Variants of a nanobody against pyridoxamine 5'-phosphate oxidase

Our target is pyridoxamine 5'-phosphate oxidase from Actinomycetes, or possibly one domain of it: MSVVVDLAEIADRLREFDRGYLLTAKDGLVKAVSVRASAEDGTLLVPAPGRGSLRNVGVNPAVTLLFPPTESRGMTLLVDGTAVAEGDDVRVTPTGAVLHKAVA

Our starting binder is this nanobody: EVQLVESGGGLVKPGGSLRLSCAASGFTFSNYDAFWFRQAPGKEREFVSAIYWSGKTHYADSVKGRFTISRDNAKNSLYLQMNSLRAEDTAVYYCVTVITYNGQLYQYWGQGTLVTVSS

The site combines the end of a target helix and the turn after it, Gly58 to Pro61, with strands bearing Ala62, Thr82, Val84, Glu86, Thr93 and Thr95. The nanobody meets it with all three CDR loops and part of its framework. Numbering runs sequentially along each chain and follows no antibody scheme. Every structure and outcome here is a computed prediction, and no binding has been measured. Each step is compared with the best design so far, which I call the template.

We begin with methionine in place of Val98, a CDR3 residue resting against the target's Ala62 and Thr82. Predicted binding is far weaker. The nanobody no longer has a reliable placement, which suggests that the longer side chain fits poorly where the compact valine sits.

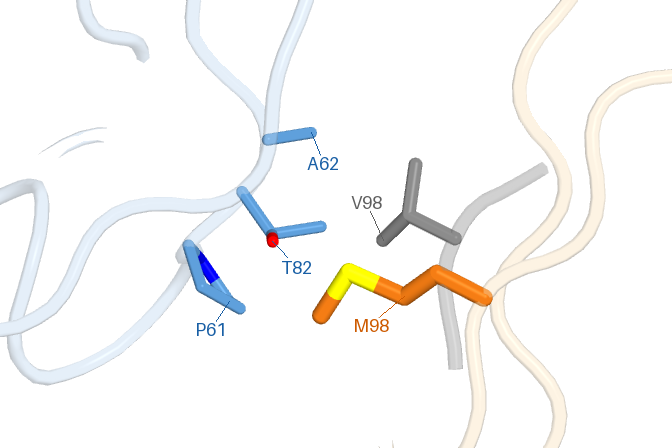
Methionine (orange) in place of Val98 (gray), with the target's Pro61, Ala62 and Thr82 in blue. Throughout, dashed lines are the polar contacts of just the one model drawn; the discussion ignores those that don't recur across predictions.

The next step pairs glutamine in place of the same Val98 with tyrosine in place of His58. This CDR2 histidine lies against the target's Val84 and Glu86 and hydrogen-bonds to the backbone of Ala85. The pair underperforms badly in silico, leaving no dependable contacts to read. I suspect position 98, given the methionine result, but neither replacement is isolated.

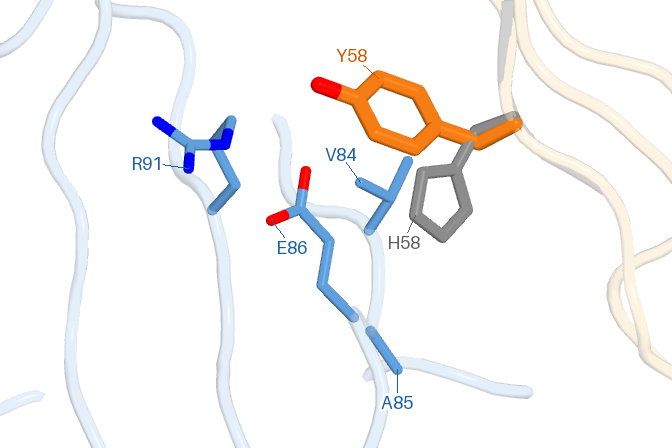
Tyrosine in place of His58, overlaid on the template's pose, near target Val84, Ala85 and Glu86.

Now take arginine in place of Gln107, a CDR3 residue hydrogen-bonded to the target's Asn60. This is predicted to be strongly deleterious, and the docking becomes uncertain. Arginine can donate hydrogen bonds too, but its length and charge may not suit this spot.

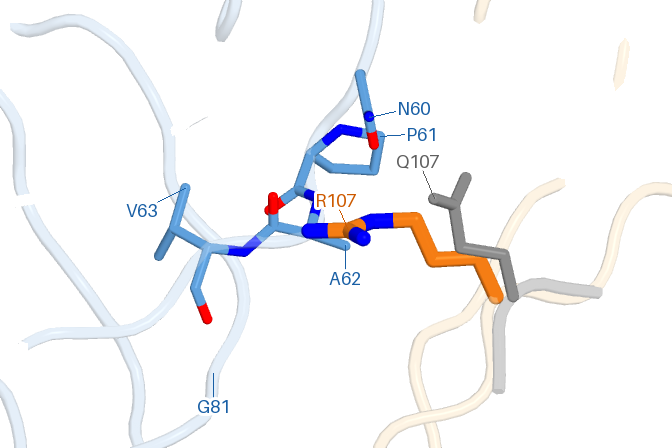
Arginine in place of Gln107, overlaid on the template's pose, near target Asn60, Pro61 and Ala62.

Next come serine in place of Asp33 and tryptophan in place of Tyr52. The aspartate, in CDR1, hydrogen-bonds to the target's Thr93, while the tyrosine, in CDR2, leans on its Val84 and Arg91. The modelled interaction gets much weaker, with no settled pose. Serine may fall short of its partner, or tryptophan may crowd the surface.

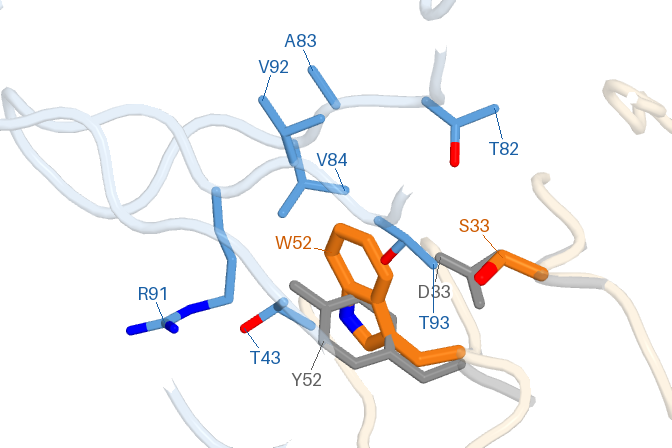
Serine at 33 and tryptophan at 52, overlaid on the template's pose, near target Val84, Arg91 and Thr93.

Consider tryptophan in place of Val96, a CDR3 residue that only grazes the target's Pro61. The replacement is expected to hurt greatly, and no trustworthy complex emerges. A light contact need not mean there is room for an indole ring.

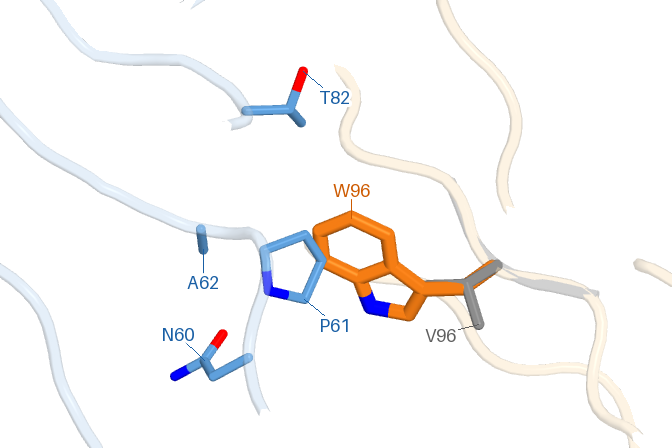
Tryptophan in place of Val96, overlaid on the template's pose, near target Pro61 and Thr82.

We then combine asparagine in place of Asp33, the partner of target Thr93, with methionine in place of Val98, over target Ala62 and Thr82. Predicted binding is much weaker and the pose is unresolved. Methionine alone has this effect, so we learn little about the asparagine.

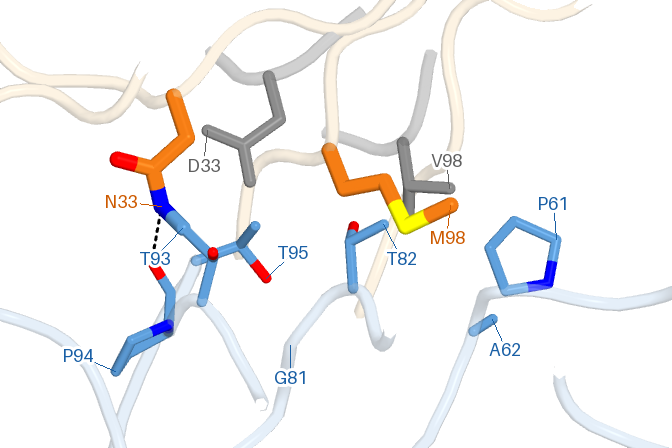
Asparagine at 33 and methionine at 98, with target Ala62, Thr82 and Thr93.

Further along CDR3, we put phenylalanine in place of Leu105, which sits against the target's Asp80. This variant underperforms by a wide margin in silico and cannot be placed reliably. A rigid, nonpolar ring is plausibly a poor neighbour for a carboxylate.

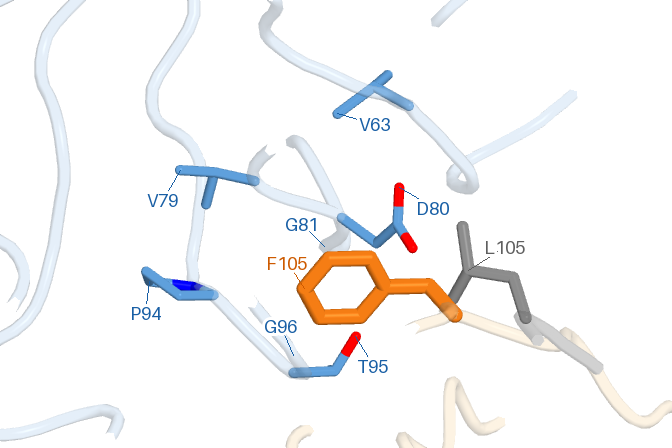
Phenylalanine in place of Leu105, overlaid on the template's pose, near target Val63, Asp80 and Gly81.

In CDR2, we try tyrosine in place of Trp53, which just brushes the target's Asp41, Gly42 and Thr93. The change is predicted to be highly deleterious, leaving the binding mode undefined. Such faint contacts do not explain so large a loss.

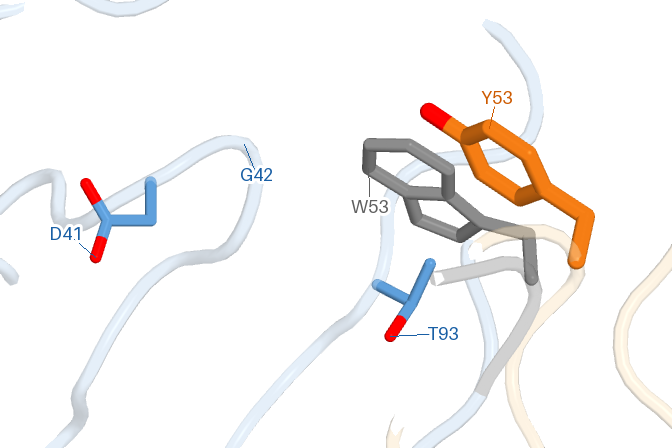
Tyrosine in place of Trp53, with target Asp41, Gly42 and Thr93.

The following step has asparagine in place of Thr100 and arginine in place of Leu105. The threonine lies on the target's Thr95 and Gly96, hydrogen-bonding to the side chain and backbone of Thr95, and the leucine touches Asp80. The modelled interaction gets far weaker. With no credible pose, we cannot claim a salt bridge from arginine to Asp80, and either its bulk or the loss of threonine could be responsible.

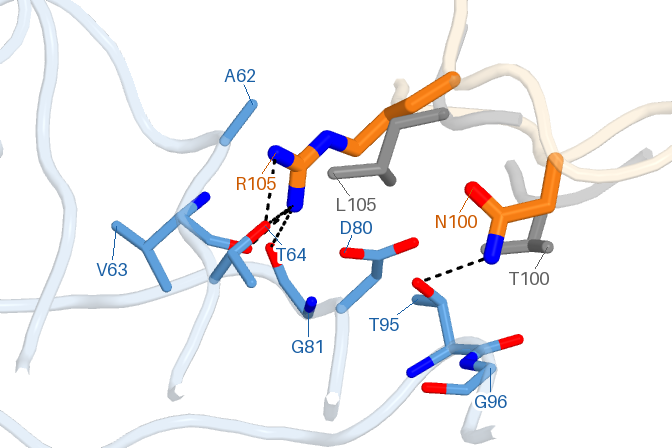
Asparagine at 100 and arginine at 105, with target Asp80, Thr95 and Gly96.

Over in CDR1, we have methionine in place of Tyr32, which rests on the target's Thr95. This is expected to hurt severely, and the nanobody's position becomes unclear. Perhaps the ring supports the loop in a way that a flexible chain cannot.

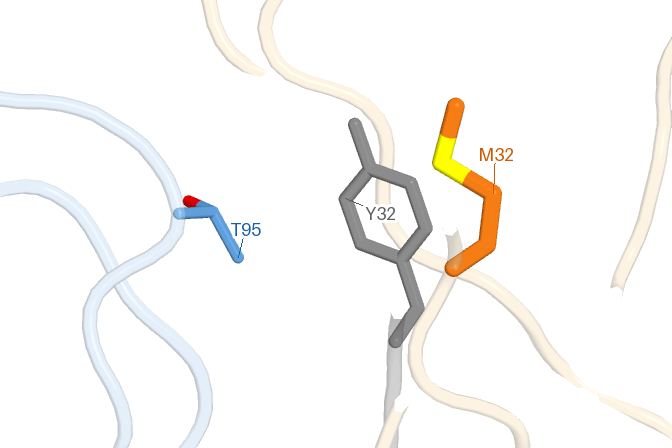
Methionine in place of Tyr32, beside target Thr95.

Now we put asparagine in place of Asp33, bonded to target Thr93, together with tyrosine in place of His58, which meets target Val84, Ala85 and Glu86. The pair outperforms the starting design in silico and becomes the template.

The binder's Asn33 keeps the hydrogen bond to Thr93 and adds one to Thr82, possibly because an amide can both donate and accept. Its Tyr58 still covers Val84 and Glu86, and trades the Ala85 backbone bond for hydrogen bonds to Glu86 and Arg91. Elsewhere, Leu105 gains contact with target Ala62, Tyr52 loses target Arg91, and Thr100 loses its bond to the target backbone. We cannot divide the credit, but each replacement has appeared earlier alongside a change at Val98, which points to that position in those losses.

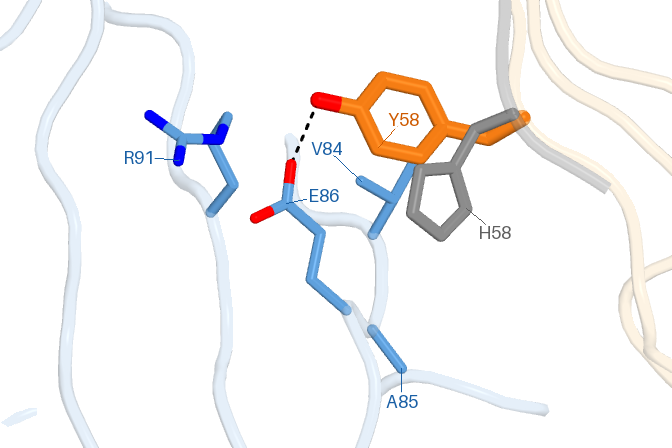
Tyrosine in place of His58, with target Val84, Ala85, Glu86 and Arg91.

On this template we try histidine in place of Lys56. The CDR2 lysine forms a salt bridge with the target's Glu86, though it also lies near the positive Arg91. Predicted binding is far weaker, with no secure pose. Histidine is shorter and mostly uncharged, so losing the bridge probably outweighs any relief from repulsion.

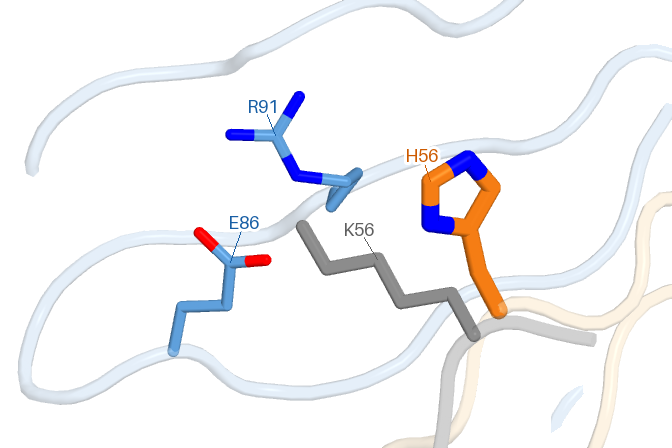
Histidine in place of Lys56, with target Glu86 and Arg91.

Next is glutamine in place of Leu105, which now touches the target's Ala62 and Asp80. The replacement is predicted to be beneficial, and we carry it forward. Glutamine stays against Asp80 and hydrogen-bonds to the target backbone at Val63 and Gly81, while the binder's Trp53 settles onto Thr43 and Thr93. A slim, neutral amide seems to satisfy backbone groups that leucine and phenylalanine cannot, without the bulk of arginine.

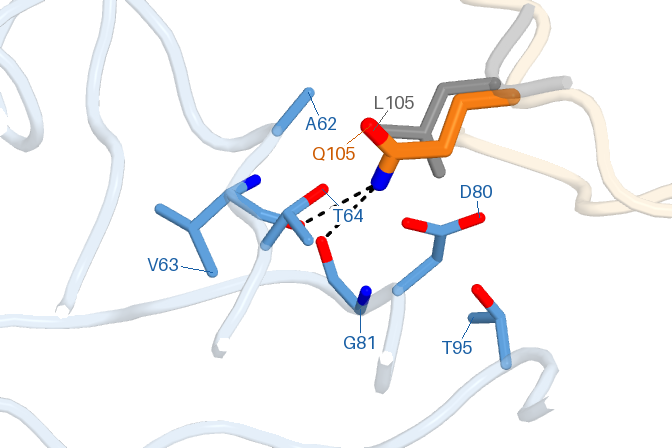
Glutamine in place of Leu105, with target Val63, Asp80 and Gly81.

We turn to methionine in place of Ala34, a CDR1 residue with no consistent contact to the target. The modelled interaction gets stronger, so Met34 joins the template. It makes no lasting contact either, and the interface does not explain the gain. This position usually points into an antibody domain's core, where better filling might steady the loop.

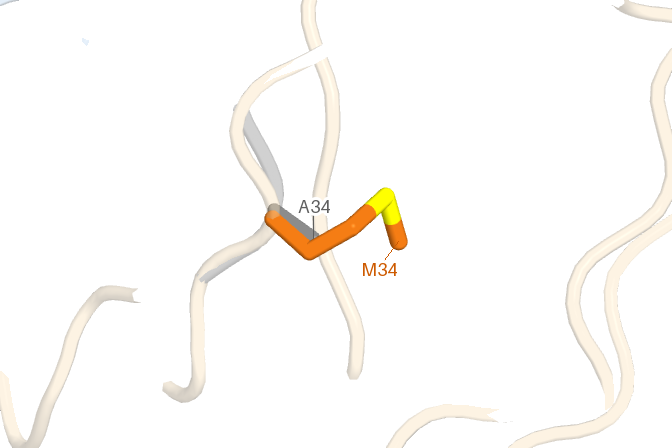
Methionine in place of Ala34, with no target residue near enough to show.

Back in CDR3, take phenylalanine in place of Val98, still seated on the target's Ala62 and Thr82. It underperforms heavily in silico, and the pose is lost to uncertainty. Methionine, glutamine and phenylalanine differ in chemistry but all extend further than valine, so limited space is the simplest reading.

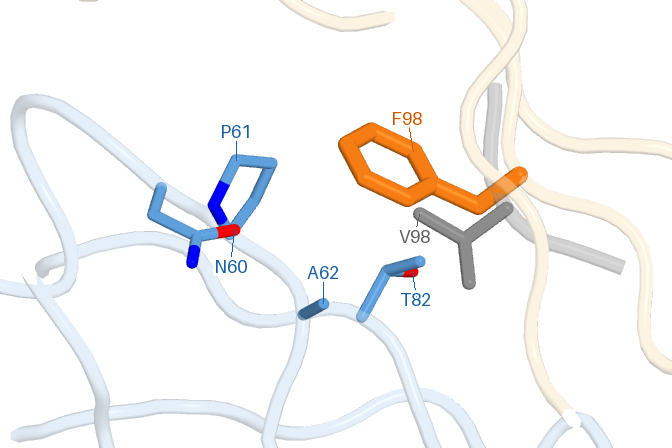
Phenylalanine in place of Val98, with target Pro61, Ala62 and Thr82.

Then comes asparagine in place of Tyr52, whose ring lies on the target's Val84. This is predicted to be neutral, and the template keeps its tyrosine. Asparagine holds no regular contact with the target, so the ring's packing appears dispensable here.

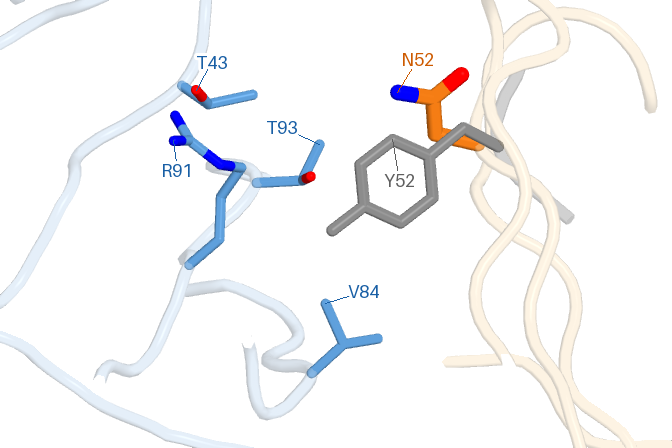
Asparagine in place of Tyr52, with target Thr43, Val84, Arg91 and Thr93.

Now consider glutamine in place of Tyr52 with glutamate in place of Tyr58. Both rings touch the target's Val84, and Tyr58 also contacts and hydrogen-bonds to Glu86. Together they are expected to hurt considerably, so the template stands. Gln52 only skims the target's Thr43, Arg91 and Thr93. Glu58 remains against Val84 and Glu86, but loses the hydrogen bond and brings negative charges together. Since position 52 tolerates asparagine, that repulsion is the likelier cause, though it is not tested alone.

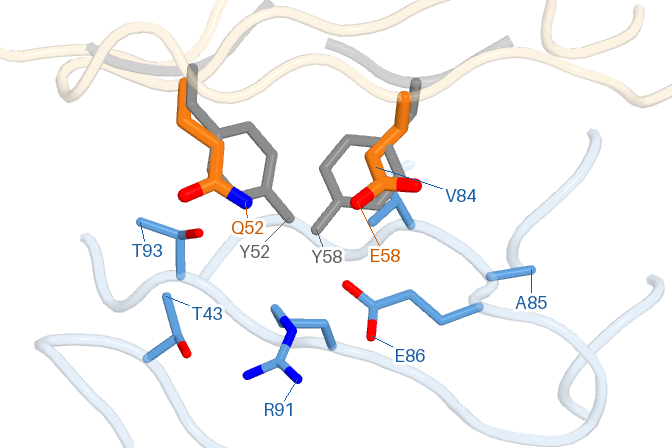
Glutamine at 52 and glutamate at 58, with target Val84, Glu86 and Arg91.

The best design of the series carries Asn33, Met34, Tyr58 and Gln105. It far outperforms the start in silico, and its interface is predicted with confidence.

Its sequence is: EVQLVESGGGLVKPGGSLRLSCAASGFTFSNYNMFWFRQAPGKEREFVSAIYWSGKTYYADSVKGRFTISRDNAKNSLYLQMNSLRAEDTAVYYCVTVITYNGQQYQYWGQGTLVTVSS

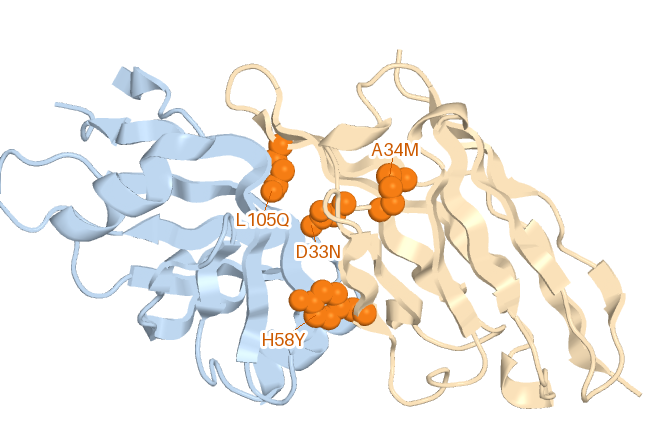
The whole final complex, with the target pale blue, the binder pale orange and side chains that differ from the start as orange spheres.

So what does this target want from a binder? Along its strands, the predictions favor neutral hydrogen-bonding side chains. The clearest case is glutamine at binder position 105, facing the backbone of Val63 and Gly81. Asparagine at 33, between Thr82 and Thr93, is favored jointly with tyrosine at 58, over Val84 and Glu86. The predictions also favor a compact valine at 98, a positive lysine at 56 for Glu86, glutamine at 107 for Asn60, and methionine at 34 behind the interface.

The binder's Thr100 holds the target's Thr95. Its framework residues Phe37, Arg45 and Phe47, with Phe35 nearby, cover the target from Gly58 to Pro61, and its Glu44 pairs with Lys26 and Arg55, although that patch is never varied.

What the predictions disfavor is extra bulk at binder positions 96 and 98, phenylalanine at 105, arginine at 107 and, probably, a negative charge beside the target's Glu86. They also favor leaving the binder's Tyr32 and Trp53 in place, however modest their contacts look.